The target is a response regulator from Actinomycetes, or possibly one domain of it. Its sequence: MSKAPTNASARVLVVGRSPGVLVDAVRILRGKGYSANATNQFDRVLDDYDATGIDILVFGGMVPADTKQHLREEIGRRNPHTTFLQGLAGIAGLIAAQVEEAATSSEPDHGRLAYDAAHRTVELTLNAPRHVSVHAWWVTSYTPPEPKSTSTEVLNARLDKGSHSVPVPERVPSEASFATVAVGPSVRVFTVGAMPKAITRMIPASPTDRRLPEVGHVTTHNDDR

The starting binder is a 91-residue minibinder with three helices: SEEEEEEELSKEFDELFNELDQKFEELRKAEGDLEKQLKVIEEILSIIAKMIEVLQELAELNPDAEEELMDMAVFYFGVKKYYEEVKRKLE

Predicted complex (target, then binder):
Amino acid sequence: MSKAPTNASARVLVVGRSPGVLVDAVRILRGKGYSANATNQFDRVLDDYDATGIDILVFGGMVPADTKQHLREEIGRRNPHTTFLQGLAGIAGLIAAQVEEAATSSEPDHGRLAYDAAHRTVELTLNAPRHVSVHAWWVTSYTPPEPKSTSTEVLNARLDKGSHSVPVPERVPSEASFATVAVGPSVRVFTVGAMPKAITRMIPASPTDRRLPEVGHVTTHNDDR
Amino acid sequence: SEEEEEEELSKEFDELFNELDQKFEELRKAEGDLEKQLKVIEEILSIIAKMIEVLQELAELNPDAEEELMDMAVFYFGVKKYYEEVKRKLE
């Protein structure tokens, strides 16, 4: 008789293309106590995983719309409470924060938490002393087949009741960057700055082959506690 | 109807997705030819820009597309940074 798991957080599946991102996202999520797995075998999801056991499903950016729609329909039918998320930027730590944001949405209100884009500051008003963590995340390049990214710790401190303004350092780019704010158990994700502008529309090349680029296989399962 | 318009936009997105995949394969095959790599990356950026336009239209019909739009915009930025890296190698 094995000891039943009694303290598992949300059961998470990450469906994306980039093997490094998937492996890292699972590692981070498991370190936070989630029952997390990942796969880039899109046509095998329903065969490899029990859909009734998926609380949060995260899609990567290189998942076709038809695949997303199919999985939403089939998993939603088997588990109507499944939350579907679009993973941002192919950054494993950010994906983990998005999962935390979804999983902790029912936590008590901390007061007000907002991002002031004009001043690049996290604005929070705490109703009691709380531990506050602020991190920034951004993409540095995309060297196929993997995105490259980095992060910095902006704040990790216990803050008193009241209003606080936490500036995002200048080294964090004004485009394609994100901030994550943890106040006690609750997590929020913000964009830092404006979305990148499209440069010049060009006539697209005609497709010549519709097969997907080859990437390494990833399919993970819970292997222990 | 809005449902038919959304379905057509999603189909257009997936066609662009397939074009994008083929261009990344062309980029992989252009290893060692920096001038060809730059041309292929320019085509990739053009395809991503069109995908962003489709997602902007989708987001007007279905707010669930807003996160995908944001993800694609960041992807564009990452590929643009890669383009600049390759361009510097040619100077």
């Amino acid at each position: 008789m094995s000891k039943a798991p009694t303290n598992a957080s949300a059961r998470v599946l990450v469906v994306g293309r980039s093997p490094g991102v998937l492996v890292d996202a699972v590692r981070i999520l498991r370190g936070k106590g989630y029952s997390a797995n990942a796969t880039n075998q899109f046509d095998r999801v329903l065969d490899d995983y029990d859909a009734t056991g998926i609380d949060i499903l995260v899609f990567g950016g290189m998942v076709p719309a038809d695949t997303k729609q199919h999985l939403r329909e089939e998993i939603g039918r088997r588990n109507p409470h499944t939350t579907f998320l679009q993973g941002l930027a192919g950054i494993a730590g950010l994906i983990a924060a998005q999962v935390e944001e979804a999983a902790t949405s029912s936590e008590p209100d901390h007061g007000r938490l907002a991002y002031d884009a004009a001043h690049r500051t996290v604005e929070l008003t705490l109703n009691a002393p709380r531990h506050v963590s602020v991190h920034a995340w951004w993409v540095t390049s995309y060297t196929p087949p993997e995105p490259k990214s980095t992060s910095t710790e902006v704040l990790n401190a216990r803050l008193d009741k009241g209003s606080h303004s936490v500036p995002v350092p200048e080294r964090v780019p004004s485009e394609a960057s994100f901030a994550t704010v943890a106040v006690g158990p609750s997590v929020r994700v913000f964009t830092v700055g404006a979305m990148p502008k499209a440069i010049t529309r060009m006539i697209p090349a005609s497709p010549t082959d519709r097969r997907l680029p080859e990437v390494g296989h990833v399919t993970t399962h819970n292997d222990d506690r | 109807s809005e449902e038919e318009e959304e379905e057509e936009l999603s189909k257009e997105f997936d066609e662009l997705f397939n074009e994008l995949d083929q261009k990344f394969e062309e980029l992989r095959k252009a290893e060692g030819d920096l001038e060809k790599q730059l041309k292929v990356i320019e085509e990739i950026l053009s395809i991503i820009a069109k995908m962003i336009e489709v997602l902007q239209e989708l987001a007007e019909l279905n707010p669930d597309a807003e996160e995908e739009l944001m993800d694609m915009a960041v992807f564009y930025f990452g590929v643009k940074k890669y383009y600049e890296e390759v361009k510097r190698k040619l100077e």

The site combines target loops around Met62, Leu88 and Ala176, a strand running from Val139 to Tyr142, and a stretch near Met195. Much of it is hydrophobic, with charged residues such as Arg17 and Lys68 alongside. All structures here are computed, and the effect of each substitution is inferred from how a model rates the interface, with nothing measured. Each design is compared with the working design, the best so far, and substitutions are numbered along the binder.

What happens with Met72 to Lys, in helix 3?

Prediction: The design ranks far lower, and the model cannot place it with confidence. Met72 has no consistent contact with the target, so contacts do not explain this. A charge may be poorly tolerated where a hydrophobic side chain sat.

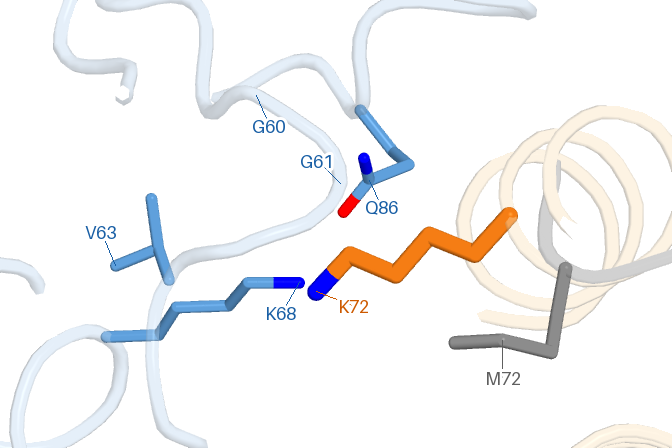
Met72 to Lys, overlaid on the earlier pose near target Val63, Lys68 and Gln86, with the old side chain gray, the new one orange and target residues blue. The close-ups each come from a single predicted structure, whose polar contacts are dashed; the discussion ignores those that don't recur across predictions.

How does Lys50 to Gln, in helix 2, fare?

Prediction: Computed affinity is about the same, and Lys50 stays. Gln still lies against target Arg201 but lets go of Pro204, while binder Asp21 loses target Pro213. Neither these contacts nor the lysine's charge seems to matter much.

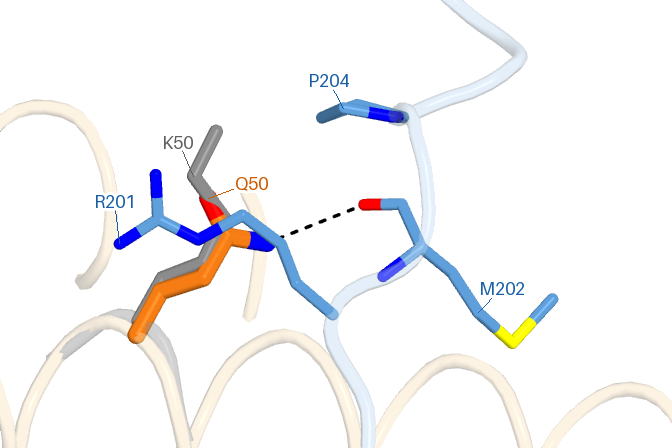
Lys50 to Gln beside target Arg201, Met202 and Pro204.

What about Ser10 to Arg, in helix 1?

Prediction: This is predicted to impair binding. Ser only grazes target Ala65, and Arg only grazes Pro204 and Ser206. The binder shifts, breaking its Glu53 salt bridge to target Arg201 and its Tyr76 contact with target Ala198, which may account for the drop.

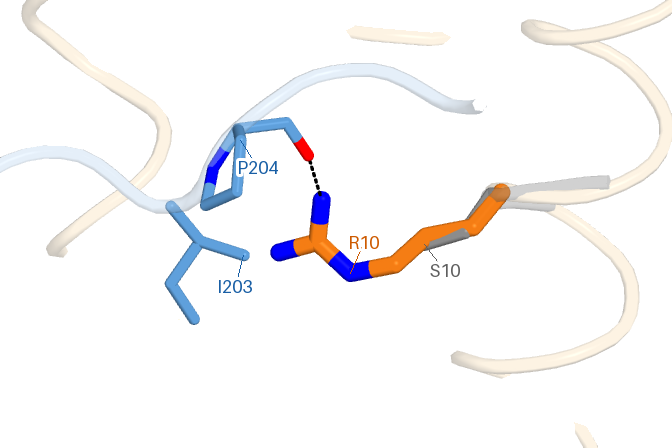
Ser10 to Arg near target Ile203 and Pro204, with the old binder overlaid on the new pose.

What does Val74 to Tyr do in helix 3?

Prediction: Modelled affinity falls sharply. Val nestles among target Ala89, Val139, Ala176 and Phe178, whereas the Tyr design finds no reliable pose. The ring is probably too large for this hydrophobic pocket.

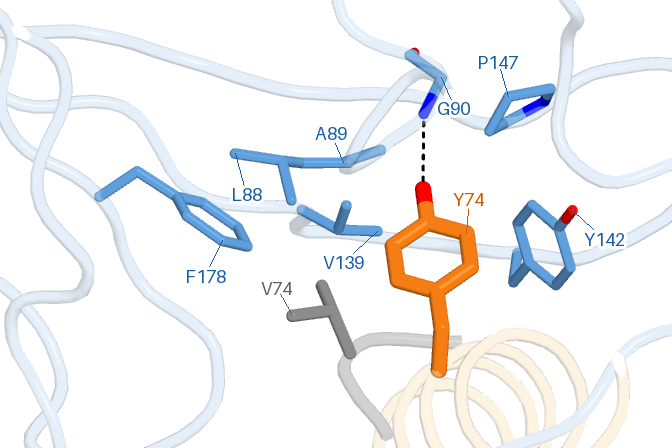
Val74 to Tyr among target Ala89, Val139, Tyr142 and Phe178.

And Glu85 to Tyr, late in helix 3?

Prediction: It ranks much lower. Glu hydrogen-bonds to target Ser141, and with Tyr the binder's placement becomes uncertain. A bulky ring may be a poor stand-in for a flexible carboxylate here.

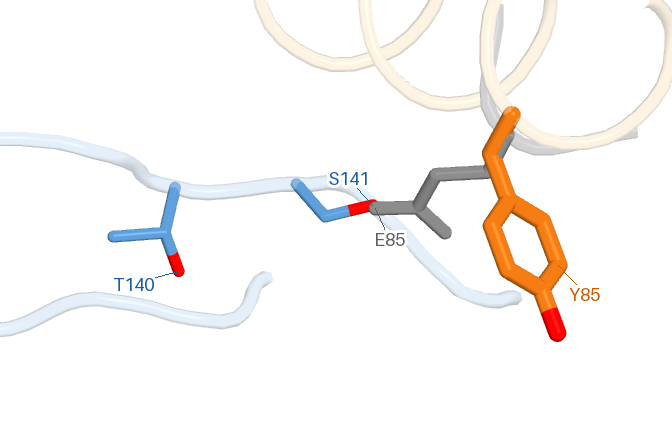
Glu85 to Tyr, overlaid on the earlier pose beside target Thr140 and Ser141.

What follows from Asp14 to Ser, in helix 1?

Prediction: Expected affinity falls. Asp rests on target Pro64 and Ala65 and hydrogen-bonds to the backbone of Ala65 and Asp66. Ser holds none of this, and the salt bridge from binder Asp21 to target Arg17 also goes, as does the Tyr76 contact with target Ala198. The backbone bonds apparently outweigh any repulsion from target Asp66.

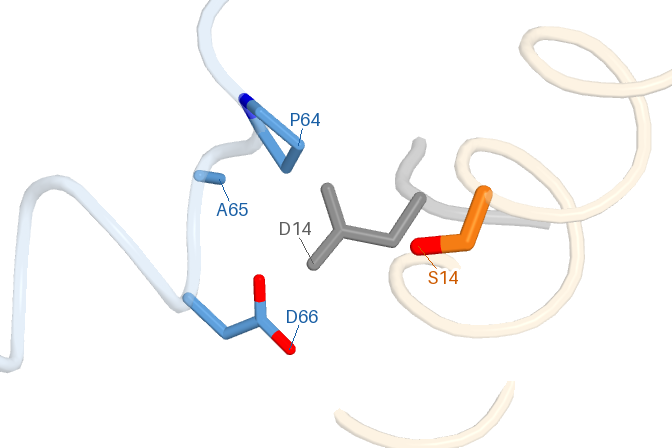
Asp14 to Ser beside target Pro64, Ala65 and Asp66.

How does Glu68 to Tyr, in helix 3, compare?

Prediction: The model expects much weaker binding and settles on no dependable pose. Glu forms a salt bridge with target Lys68 and leans on Gln86. Tyr cannot supply that charge, and its bulk may add to the cost.

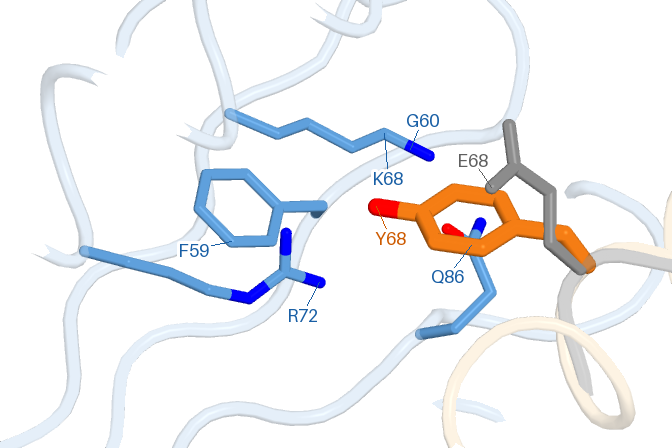
Glu68 to Tyr, overlaid on the earlier pose near target Lys68, Arg72 and Gln86.

What happens with Val74 to Ala?

Prediction: Computed affinity rises, and Ala74 enters the working design. Ala keeps target Ala89 and Ala176 but no longer reaches Val139 or Phe178. Binder Met70 also loses target Phe178, and Tyr76 loses target Ala198. Lost contacts alone do not explain a gain, but together with the Tyr result they suggest a tight spot where a smaller side chain seats more easily.

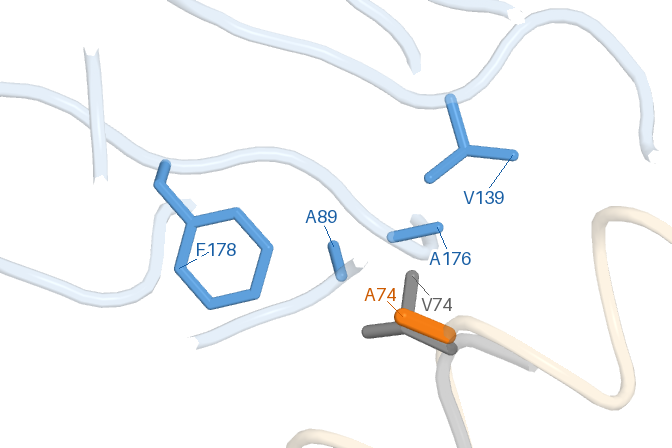
Val74 to Ala among target Ala89, Val139, Ala176 and Phe178.

What about Tyr76 to Asn, in helix 3?

Prediction: The design ranks far lower. Tyr now lies against target Ile199, while Asn makes no lasting contact. The pose moves, and binder Glu67 loses its hydrogen bond to the target Gln86 backbone. The ring likely provides hydrophobic cover that a short amide cannot.

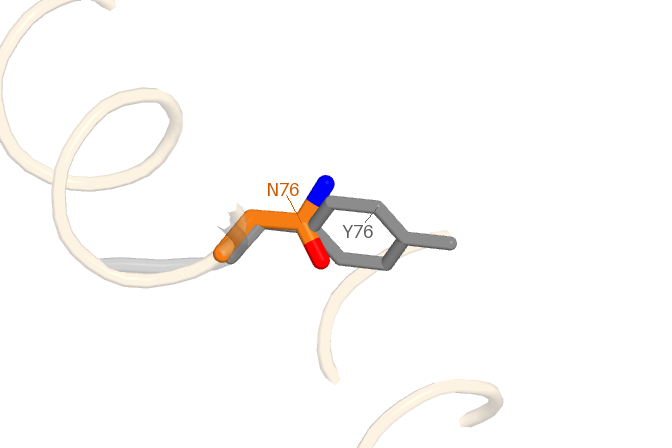
Tyr76 to Asn, with the old binder overlaid on the new pose and no target residue close enough to draw.

How do Asp21 to Leu, Ala74 to Phe and Phe75 to Tyr fare together?

Prediction: They are predicted to impair binding severely, with no trustworthy pose. Beforehand, Asp21 just brushes target Arg17, Ala74 sits on target Ala89 and Ala176, and Phe75 on target Met62 and Tyr142. Crowding at position 74 would echo the Tyr result, but no substitution is isolated.

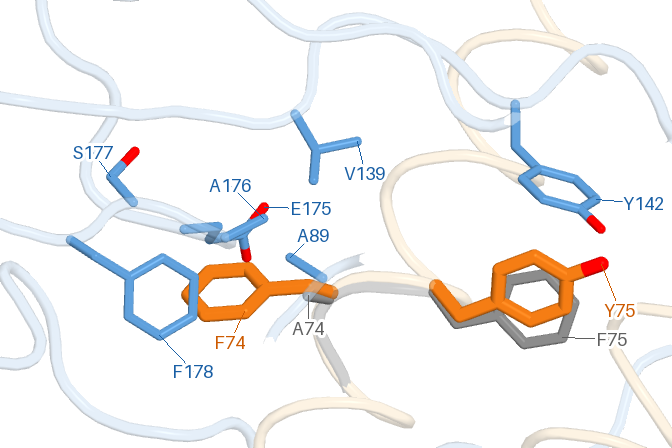
Ala74 to Phe and Phe75 to Tyr, overlaid on the earlier pose near target Ala89, Tyr142 and Ala176.

What of Glu25 to Ala and Lys29 to Ala in helix 1, with Asp71 to Glu in helix 3?

Prediction: Modelled affinity drops steeply. Positions 25 and 29 have little or no target contact before or after. Glu71 retains Asp's hydrogen bond to the target Ala89 backbone but loses the one to Gln86, and as the pose shifts, binder Tyr76 leaves target Ile199. The longer acid may displace the helix, though the alanines could contribute too.

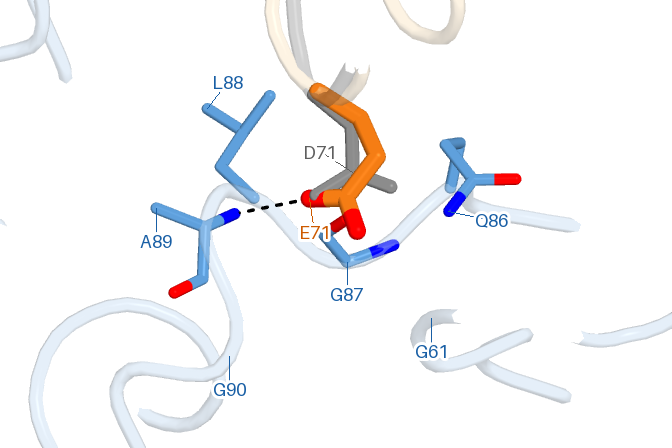
Asp71 to Glu near target Gln86, Leu88 and Ala89.

What does Glu67 to Asn do in helix 3?

Prediction: It is predicted to improve binding, so the working design takes Asn67. Glu touches target Gln86 and hydrogen-bonds to its backbone. Asn gives up that bond but lies against both Gln86 and Leu88, suggesting that a shorter side chain fits more snugly.

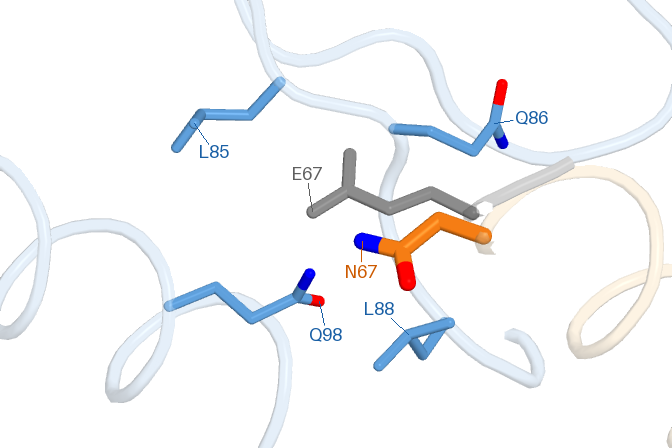
Glu67 to Asn beside target Gln86, Leu88 and Gln98.

And Glu85 to Ser?

Prediction: This design ranks lower. Ser, probably too short, loses the hydrogen bond to target Ser141. Elsewhere, binder Phe13 takes over target Ala65 from Asp14, which also loses its bond to the target Asp66 backbone, and binder Ala74 slips off target Ala176. Glu85 may help hold the whole binder in register.

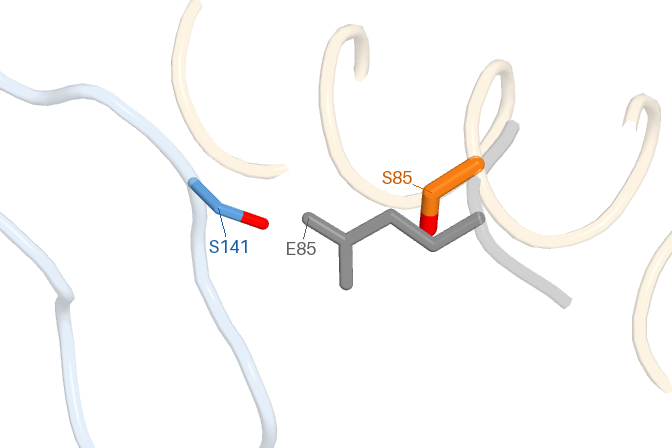
Glu85 to Ser beside target Ser141.

What follows from Asn67 to Asp?

Prediction: Expected affinity is essentially unchanged, and Asn67 stays. The pose shifts, but Asp meets the same target residues, Gln86 and Leu88. Since restoring the negative charge costs little, the earlier gain over Glu more likely came from length.

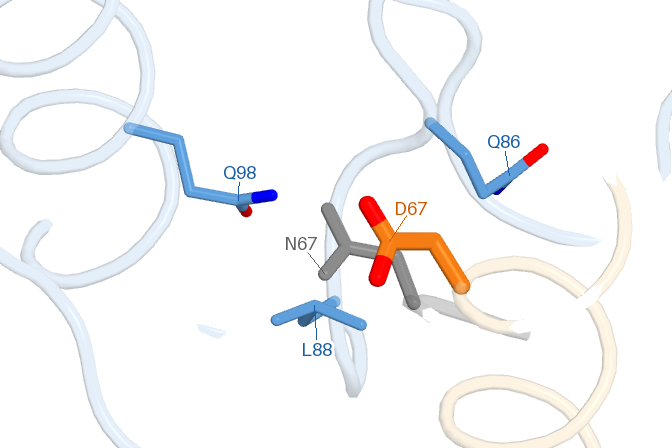
Asn67 to Asp beside target Gln86, Leu88 and Gln98.

How does Asp14 to Trp compare?

Prediction: Computed affinity falls a long way. Trp touches target Pro64 and Arg210 but forfeits the backbone hydrogen bonds to Ala65 and Asp66. Both small Ser and large Trp rank below Asp, which points to those bonds as the important feature.

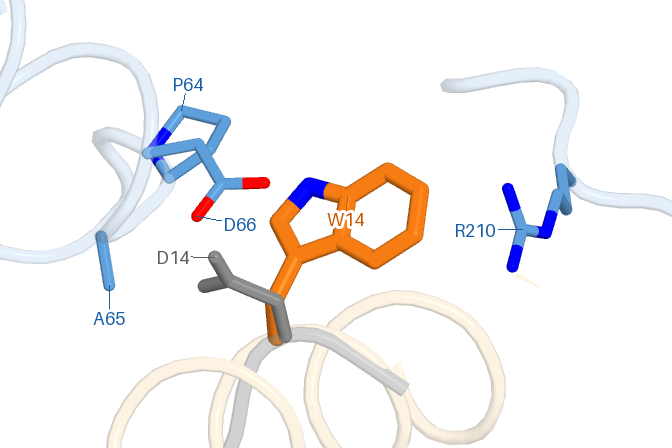
Asp14 to Trp near target Pro64, Ala65, Asp66 and Arg210.

What happens with Phe13 to His, Glu53 to Asp and Glu85 to Lys, one in each helix?

Prediction: The combination ranks much lower. His13, like Phe, only skims target Ala65. Asp53 sits closer on target Thr200 and gains a salt bridge with Arg201, while Lys85 loses the hydrogen bond to target Ser141. Hydrophobic contacts also rearrange around binder Leu20, Ala74 and Phe77. Losing Glu85 fits the earlier results, but its share cannot be separated out.

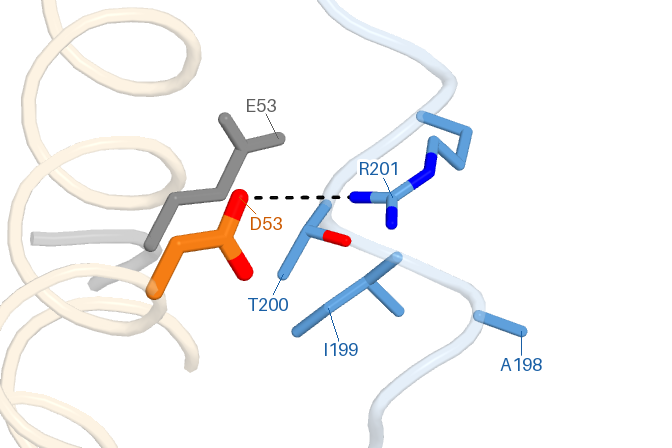
Glu53 to Asp near target Ile199, Thr200 and Arg201.

What about Phe17 to Asn, in helix 1?

Prediction: Binding is expected to weaken greatly. Phe covers target Met62 and Pro64, and Asn holds neither. Binder Phe77 also loses target Val139, although Tyr82 gains target Thr143. This nonpolar patch seems to need a large hydrophobic partner.

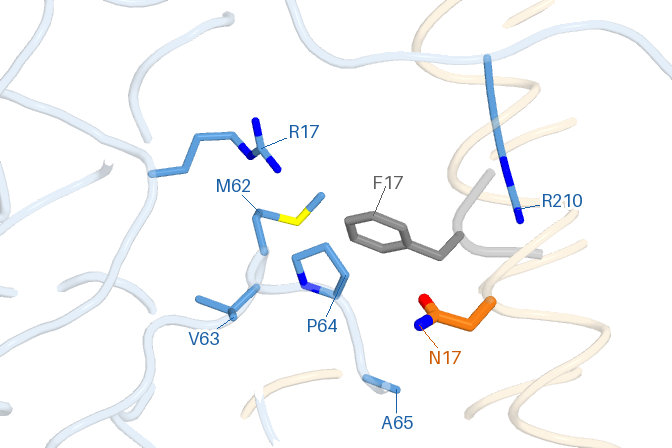
Phe17 to Asn near target Arg17, Met62, Val63 and Pro64.

How do Gln22 to Ala in helix 1, and Met70 to Ile and Phe77 to Val in helix 3, fare together?

Prediction: Modelled affinity rises, and all three are carried forward. Ala22 gives up Gln's contacts with target Asp209 and Arg210. Ile70 keeps target Met195 and trades Thr191 and Pro196 for Leu88 and Phe178. Val77 stays on target Glu175 and Ala176 but releases Val139. Binder Phe17 gains target Arg17, and Lys81 loses target Ser141. Compact, branched side chains may suit this surface, though no single substitution can take the credit.

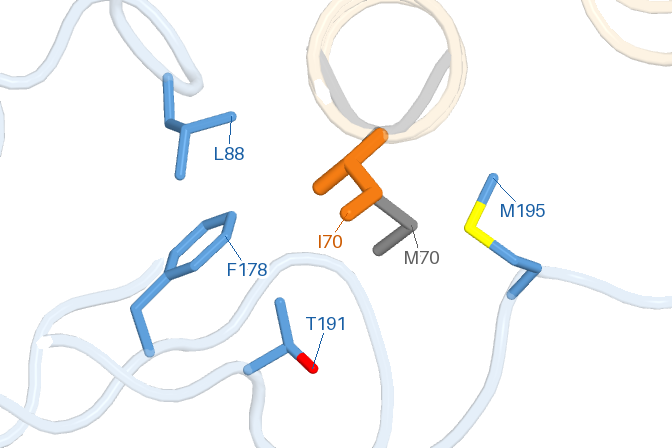
Met70 to Ile among target Leu88, Phe178, Thr191 and Met195, with the old binder overlaid on the new pose.

That design is the best overall, ranking far above the start with a confidently predicted interface. It carries Gln22 to Ala, Glu67 to Asn, Met70 to Ile, Val74 to Ala and Phe77 to Val.

Final sequence: SEEEEEEELSKEFDELFNELDAKFEELRKAEGDLEKQLKVIEEILSIIAKMIEVLQELAELNPDAENELIDMAAFYVGVKKYYEEVKRKLE

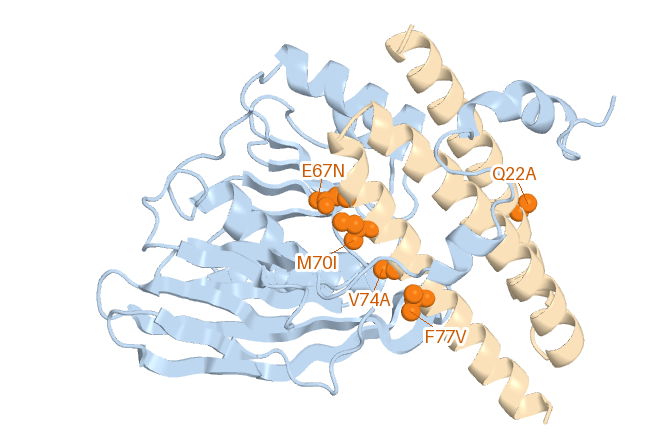
The whole final complex, with the target pale blue, the binder pale orange and side chains that differ from the start as orange spheres.

The predictions favor a binder whose helix 3 lies closely along the target, supported by helix 1. They prefer a small side chain at position 74, facing target Ala89 and Ala176, and a short Asn or Asp at 67, against target Gln86 and Leu88. Ile70 and Val77 suit the neighboring surface, though they were tested only together and with Ala22. Large hydrophobic rings are favored at binder position 17, over target Met62 and Pro64, and at 76, against target Ile199.

Around this core, the predictions favor specific acids: Asp14 for the target backbone at Ala65 and Asp66, Glu68 for target Lys68, and Glu85 for target Ser141. They argue against aromatic rings at those positions or at 74, short polar replacements for Phe17 and Tyr76, Lys at 72 and Arg at 10.